The starting design was a 74-residue helical minibinder against pyrimidine dimer DNA glycosylase/DNA-(apurinic or apyrimidinic site) lyase.

Target sequence: MRLWHKDLIDVLPRQQLLAQWRELCSIYSKEDRHILINFIYDYPPNHFYTYSLLVIDEMRKRGYKISESSYKRFTDYFQNRKFKKINIQTLYNNKMNDRYLYQCYHNLQEKYDCNSIKEFEWALIENKLKEKITVTEK

Starting design: QYLTIEEQFQKLLENFSEKDRKRIEKYFKILREAEDDESFEEYLAAKKLMKELKKRYGNERLYKRLIFFFDFFQ

Predicted starting complex, target first:
Amino acid sequence: MRLWHKDLIDVLPRQQLLAQWRELCSIYSKEDRHILINFIYDYPPNHFYTYSLLVIDEMRKRGYKISESSYKRFTDYFQNRKFKKINIQTLYNNKMNDRYLYQCYHNLQEKYDCNSIKEFEWALIENKLKEKITVTEK
Amino acid sequence: QYLTIEEQFQKLLENFSEKDRKRIEKYFKILREAEDDESFEEYLAAKKLMKELKKRYGNERLYKRLIFFFDFFQ
């Protein structure tokens, strides 16, 4: 499974956010060495640490439970060290560019068209993309 | 004629034995219906199963289609 674009984390449908956390836990336990996520090893580890915190913080903001064992996998992976967070604008900026954002958006759109994303969830995604298009046109 | 995404998935499952089909449906259902992070072991089990099926059936196209639906339902 992919890492969703950083700008979509706060608007991911519930199912995709939960699945993103499960995929991160798979990486922490060294169960996944996938070509779609190998790019994370081309960046300093504070990128992956920051991305992980984006997902964790969003789950907590929504009241989704993160088990003790899952959180321990995260902290163990980073050897119980706190890395310096990277600015969101710099986070994976070559990989998570506008082209990647549209690739992620069209993947979510396909799910919505097949009735697997609820209307209110899709509205949040649509609004996020509208904001980015409006800024770009300036 | 359009097949729904669910009908396409069921048609894909026809390529597997009844035993393997039931295992795929079990894990995919659990993951599609998950409400928290407690499905992590089922997530790992599903990934392991898909690797087993890749080996058992020796069919790269079948494996890629299975991966597509695994990703699509999450």

All structures and binding outcomes described here are computational estimates, and none was measured.

The binder's third helix laid F40 against target C25, S26 and R73, and Y43 against R22, E23 and S26. From the preceding loop, binder D37 reached a site formed by target W21, I66, S67 and S70, while L31 in helix 2 rested on target R22. Near the binder's C-terminus, F72 met a separate patch, target E110, K111 and C114. Each variant was made from, and compared with, the best design so far, called the parent.

## F40L/Y43S/F72Q

The first variant replaced three aromatic residues: F40 and Y43, which lay along the target helix spanning R22 to S26, and F72 beside target K111. It ranked lower than the starting design and could not be placed reliably on the target. Lost ring packing and the loss of Y43's hydrogen bond to target E23 are plausible causes, but their effects could not be separated.

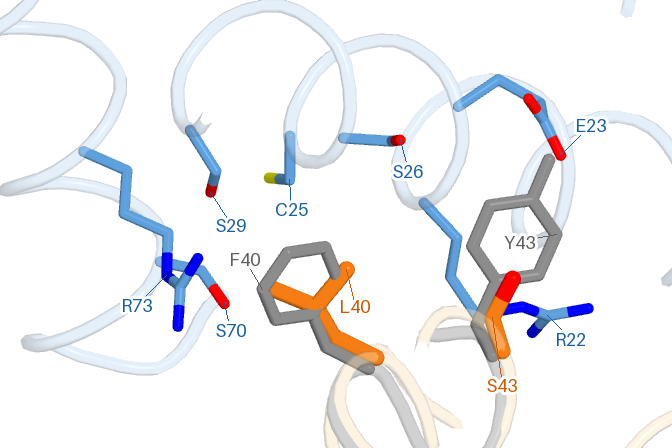
F40L and Y43S near target R22, E23, C25, S26 and R73, with old side chains gray, new ones orange and target residues blue. Throughout, dashed lines are the polar contacts of just the one model drawn; the text goes by what most predictions agree on, which may be fewer bonds.

## D37F/F72Y/Q74D

Binder D37 had hydrogen-bonded to target W21, S67 and S70, F72 had covered the K111 patch, and Q74 had hydrogen-bonded to target R22. Replacing all three gave a far poorer predicted binder with no dependable binding mode. Phenylalanine cannot reproduce aspartate's hydrogen bonds, although either accompanying replacement may also have mattered.

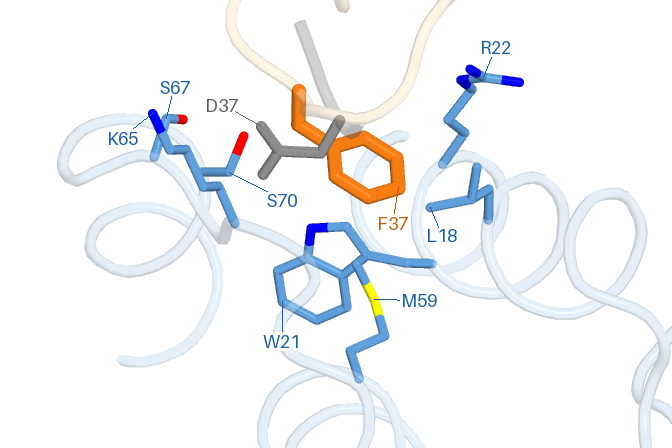
D37F among target L18, W21, R22, S67 and S70.

## S39T

S39, in the loop before helix 3, only grazed target R22. With threonine there, the design ranked higher and became the parent. T39 hydrogen-bonded to R22, while binder D36 and D37 gained contacts with target K65 and D37 added a hydrogen bond to S67. The branched side chain may have held the hydroxyl in a useful orientation and steadied the loop.

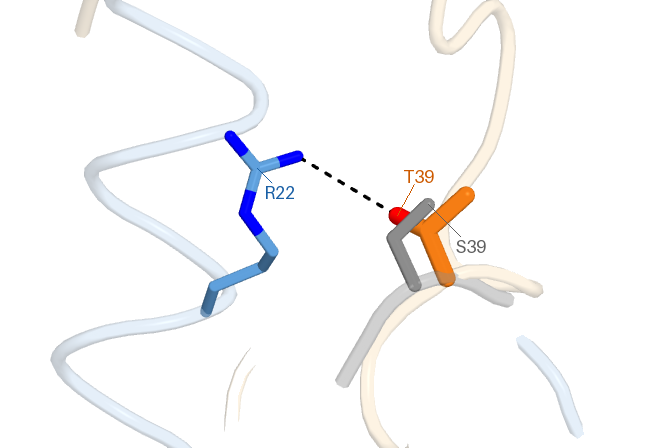
S39T beside target R22.

## D71P

Proline replaced D71 in helix 4, which touched target M1 and hydrogen-bonded through its backbone to target K111. The variant ranked far lower, and its position on the target was uncertain. Proline lacks an amide hydrogen and restricts the backbone, so it probably distorted the turn that presents F72.

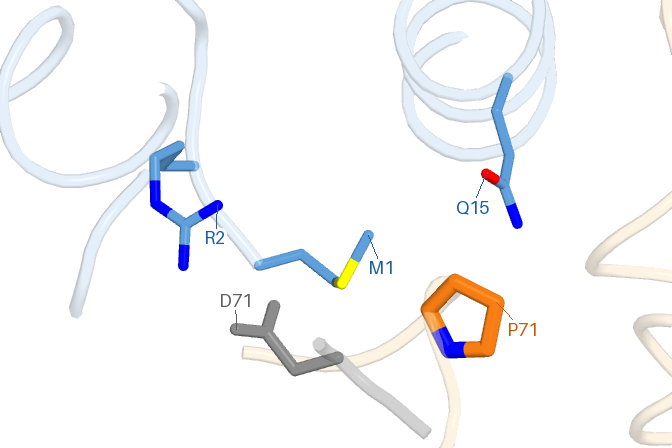
D71P laid onto the parent's pose, near target M1, R2 and Q15.

## L44A/K47R/F72L

In the parent, L44 leaned on target E31, K47 bonded to target S26 and D32, and F72 lay against target E110, K111, C114 and S116. The triple replacement was a far poorer predicted binder and yielded no trustworthy complex. Smaller side chains at 44 and 72 may have given up packing, and arginine may have fitted differently from lysine despite its equal charge.

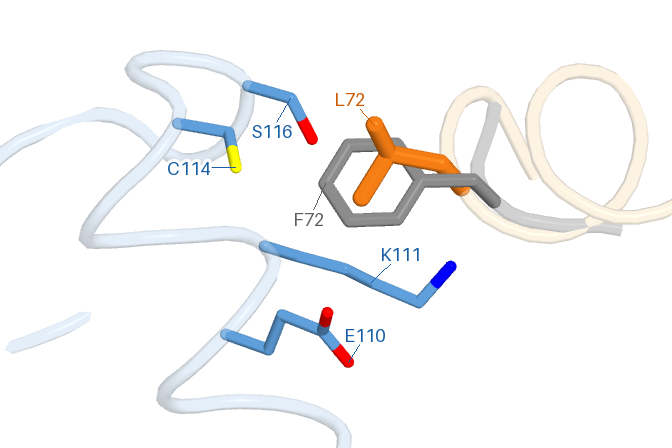
F72L with target E110, K111, C114 and S116.

## D37G/E38P/L44G

These replacements removed D37 from the target's W21 site, E38 from a salt bridge with target K65, and L44 from its contact with target E31. The design ranked far below the parent, with no reliable placement. Besides deleting contacts, the changes could have altered the backbone, since proline constrains a loop and glycine tends to weaken a helix.

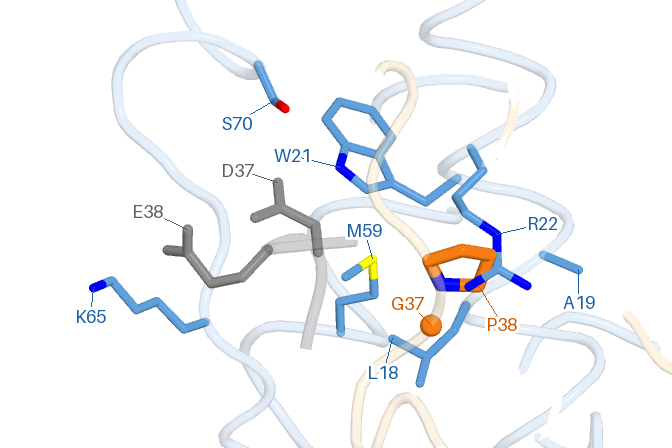
D37G and E38P laid onto the parent's pose, near target W21, R22, K65 and S70.

## F72Q

Here F72 alone was replaced, taking its ring away from target E110, K111, C114 and S116. The result was a poorer predicted binder. Q72 kept the backbone hydrogen bond to K111 but none of the packing, and binder D36 lost its contact with target K65. The patch appears to favor a broad nonpolar group that can cover the cysteine and the aliphatic parts of its charged neighbors.

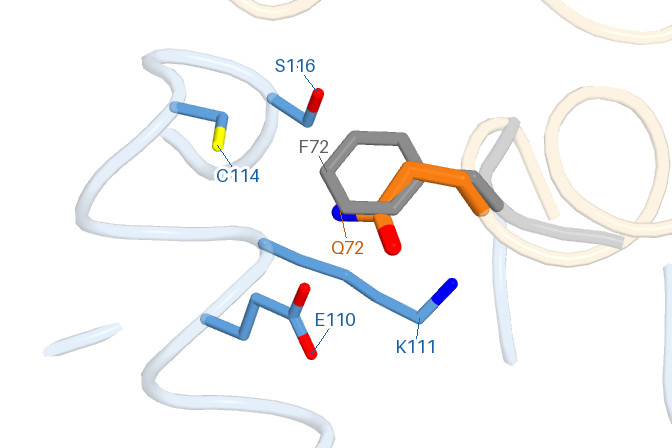
F72Q facing target E110, K111, C114 and S116.

## F73S

The adjacent F73 hydrogen-bonded to target Q15 through its backbone. Serine at this position ranked lower. That bond survived, but the distant contacts of binder D36 with target K65 and of T39 with target R22 disappeared. The local contacts do not explain the result, though the ring may help support the binder's own fold.

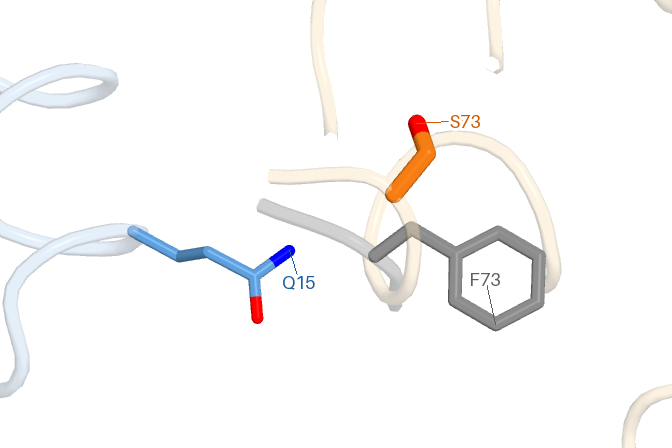
F73S next to target Q15.

## D37E/L44E/N59D

D37 occupied the target's W21 site, L44 touched target E31, and N59 lay in a loop with no persistent target contact. Changing all three produced a far better predicted binder, which became the parent.

E37 made only glancing contact with target L18, R22 and K65, and binder E38 now supplied the hydrogen bonds to W21, S67 and S70. Binder D36 settled against target Y64 and paired with the K65 backbone, while L31 gained a backbone hydrogen bond to R22. In helix 3, E44 hydrogen-bonded to target S26 and formed a salt bridge with K30. Both the shifted loop and the new charge pair could have contributed, and no replacement can be credited alone.

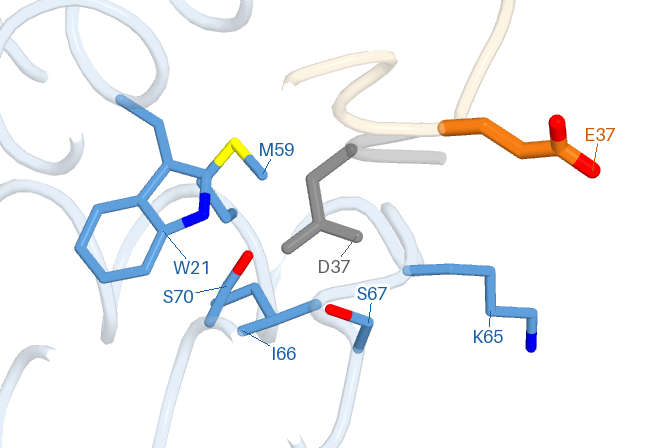
D37E with target W21, K65, I66, S67 and S70.

## T39V

Valine kept the branched shape of T39 but removed the hydroxyl that bonded to target R22. This variant ranked far lower. V39 still touched R22, but binder L31 lost its contacts with that arginine and D36 left target Y64, although E35 and E37 gained contacts. Together with S39T, this suggests that the position benefits from a hydroxyl and branching in combination.

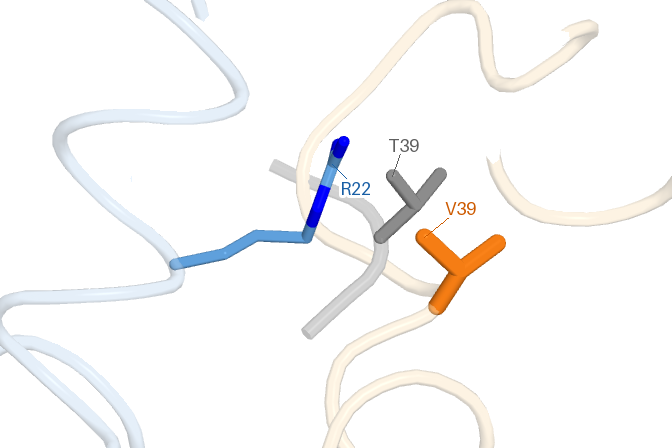
T39V beside target R22.

## E38L

E38, hydrogen-bonded in the parent to target W21, S67 and S70, was changed to leucine. The design was a far poorer predicted binder, and no well-defined complex emerged. The site presents an indole NH, serine hydroxyls and a backbone amide, donors that suit a carboxylate and that leucine would probably leave unsatisfied.

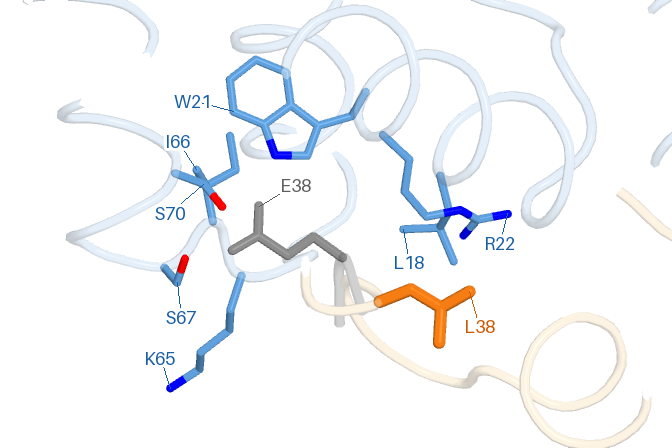
E38L among target W21, R22, I66, S67 and S70.

## D36G

Loop residue D36 rested against target Y64 and shared a backbone hydrogen bond with K65. The glycine variant ranked higher and was carried forward. G36 kept the backbone bond without the Y64 contact, and binder Y43 gained packing against target E23. Binder E38 lost its backbone bond to K65, and E41 lost a salt bridge with target R73. These contacts do not clearly explain the gain, but glycine may have let the loop turn with less strain.

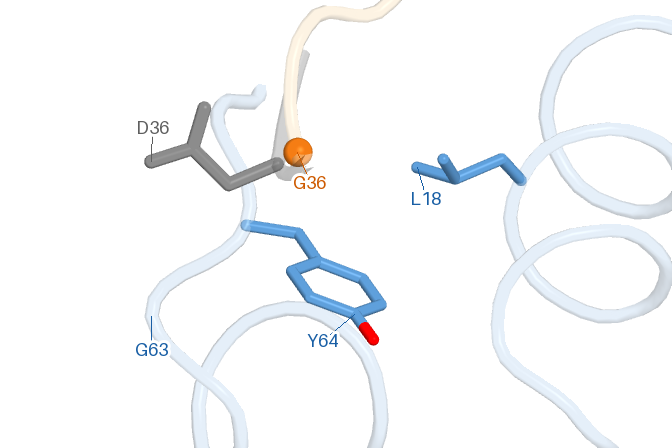
D36G near target L18, G63 and Y64.

## E38A

Alanine removed the E38 carboxylate from its hydrogen bonds with target W21, S67 and S70. The variant ranked far lower than the new parent. A38 retained only a backbone bond to target R22, and the binder shifted, gaining some contacts while losing those of L31, R32 and A34 with target R22, Q15 and R14, respectively. The glutamate therefore seems to fix the position of the surrounding segment.

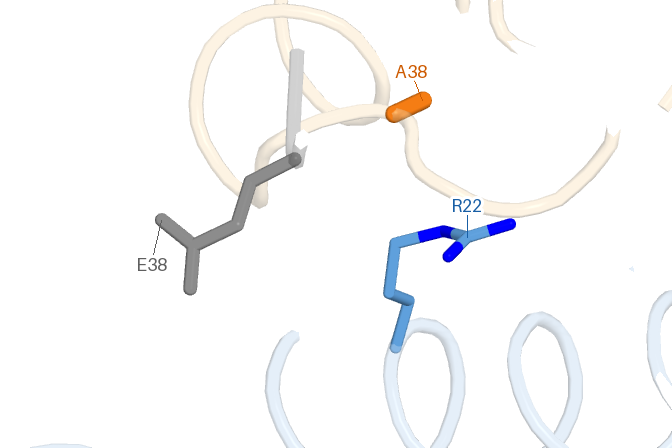
E38A near target R22, with the parent laid onto the variant's pose.

## F73W

F73, which by now only brushed target Q15 and K111, was enlarged to tryptophan. The ranking was essentially unchanged. W73 lightly touched target Q15 and S116, and binder Q74 lost its backbone bond to K111. Given the earlier result with serine, aromatic bulk may be useful here even with little direct contact.

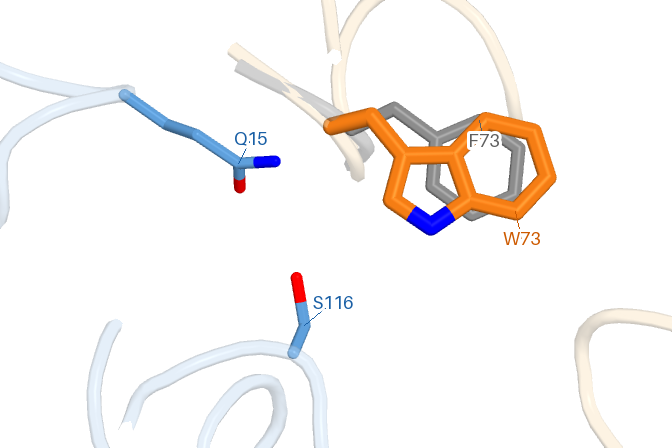
F73W with target Q15 and S116.

## L31A

L31 in helix 2 lay against target R22. Shortening it to alanine gave a far poorer predicted binder. A31 scarcely reached the arginine, and a new hydrogen bond from binder D71 to the target M1 backbone did not compensate. Leucine probably braces the long arginine side chain where other binder groups can hydrogen-bond to it.

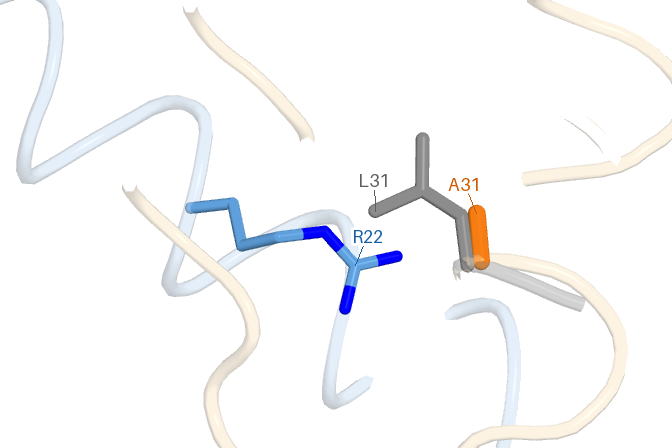
L31A beside target R22.

## E38R

This replacement reversed the charge of E38, the residue bonded to target W21, S67 and S70. It ranked far lower and left the binding mode unresolved. Arginine is longer and donates hydrogen bonds where glutamate accepts them. As with leucine and alanine, the likeliest cause was the missing acceptor.

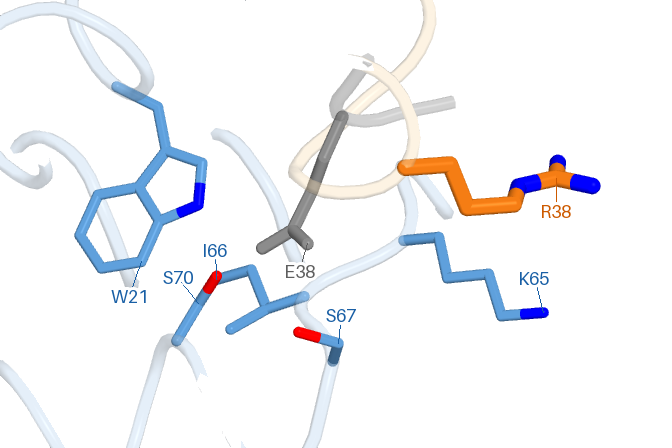
E38R laid onto the parent's pose, with target W21, K65, I66, S67 and S70.

## I5M

I5 in helix 1 contacted target C114. With methionine in its place, the design ranked about level with the parent, which was retained. M5 made the same contact, suggesting that this position accepts nonpolar side chains of different shapes.

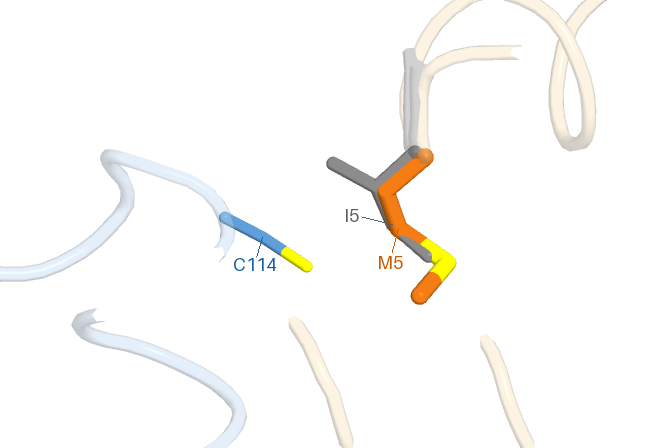
I5M next to target C114.

## E37Q/K47L/D71E

E37 lay loosely by target L18 and R22, and D71 made a backbone bond to target K111. K47 bonded to target S26 and D32 but sat near the like charge of target K30. The triple replacement was a comparable predicted binder and was not adopted.

Q37 stayed peripheral, L47 made no lasting contact, and binder E44 lost its bond to S26. Meanwhile, E71 added a hydrogen bond to the target M1 backbone, and binder E35 formed a salt bridge with target R14. Gains and losses may have cancelled, or each may have mattered little.

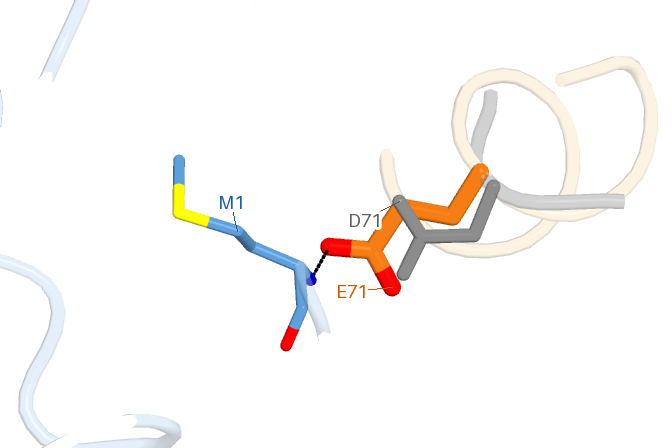
D71E beside target M1.

## The final design and the target's preferences

The best design was D36G/D37E/S39T/L44E/N59D. It ranked far higher than the starting design, and its interface was predicted with confidence.

Final design: QYLTIEEQFQKLLENFSEKDRKRIEKYFKILREAEGEETFEEYEAAKKLMKELKKRYGDERLYKRLIFFFDFFQ

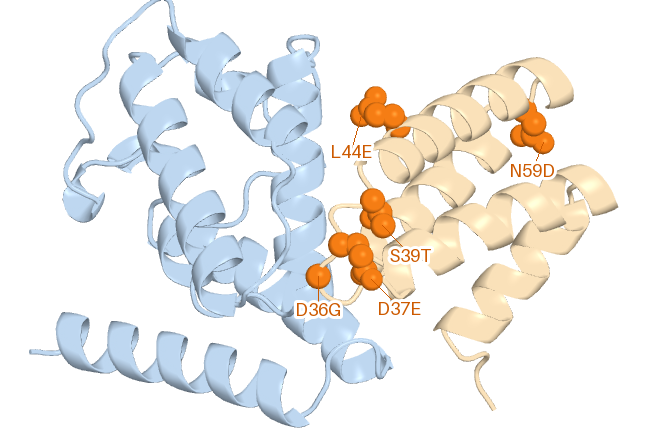
The final complex, with the target pale blue, the binder pale orange and side chains that differ from the start shown as orange spheres.

The predictions favored a carboxylate in the target site formed by W21, I66, S67 and S70, supplied in the final design by E38. Around target R22, they favored leucine at binder position 31 for packing and threonine at 39 for hydrogen bonding. Phenylalanine at 72 suited the target's E110, K111 and C114 patch, supported by an aromatic residue at 73, and glycine was preferred to aspartate at 36. Along helix 3, F40 and Y43 provided aromatic packing and E44 a polar contact with target S26, although these positions were changed only in combination with others.

Binder position 5 tolerated methionine, and positions 37, 47 and 71 tolerated one joint change. The predictions disfavored nonpolar or positive residues at 38, valine at 39, truncation at 31, polar replacements for the rings at 72 and 73, and proline at 71.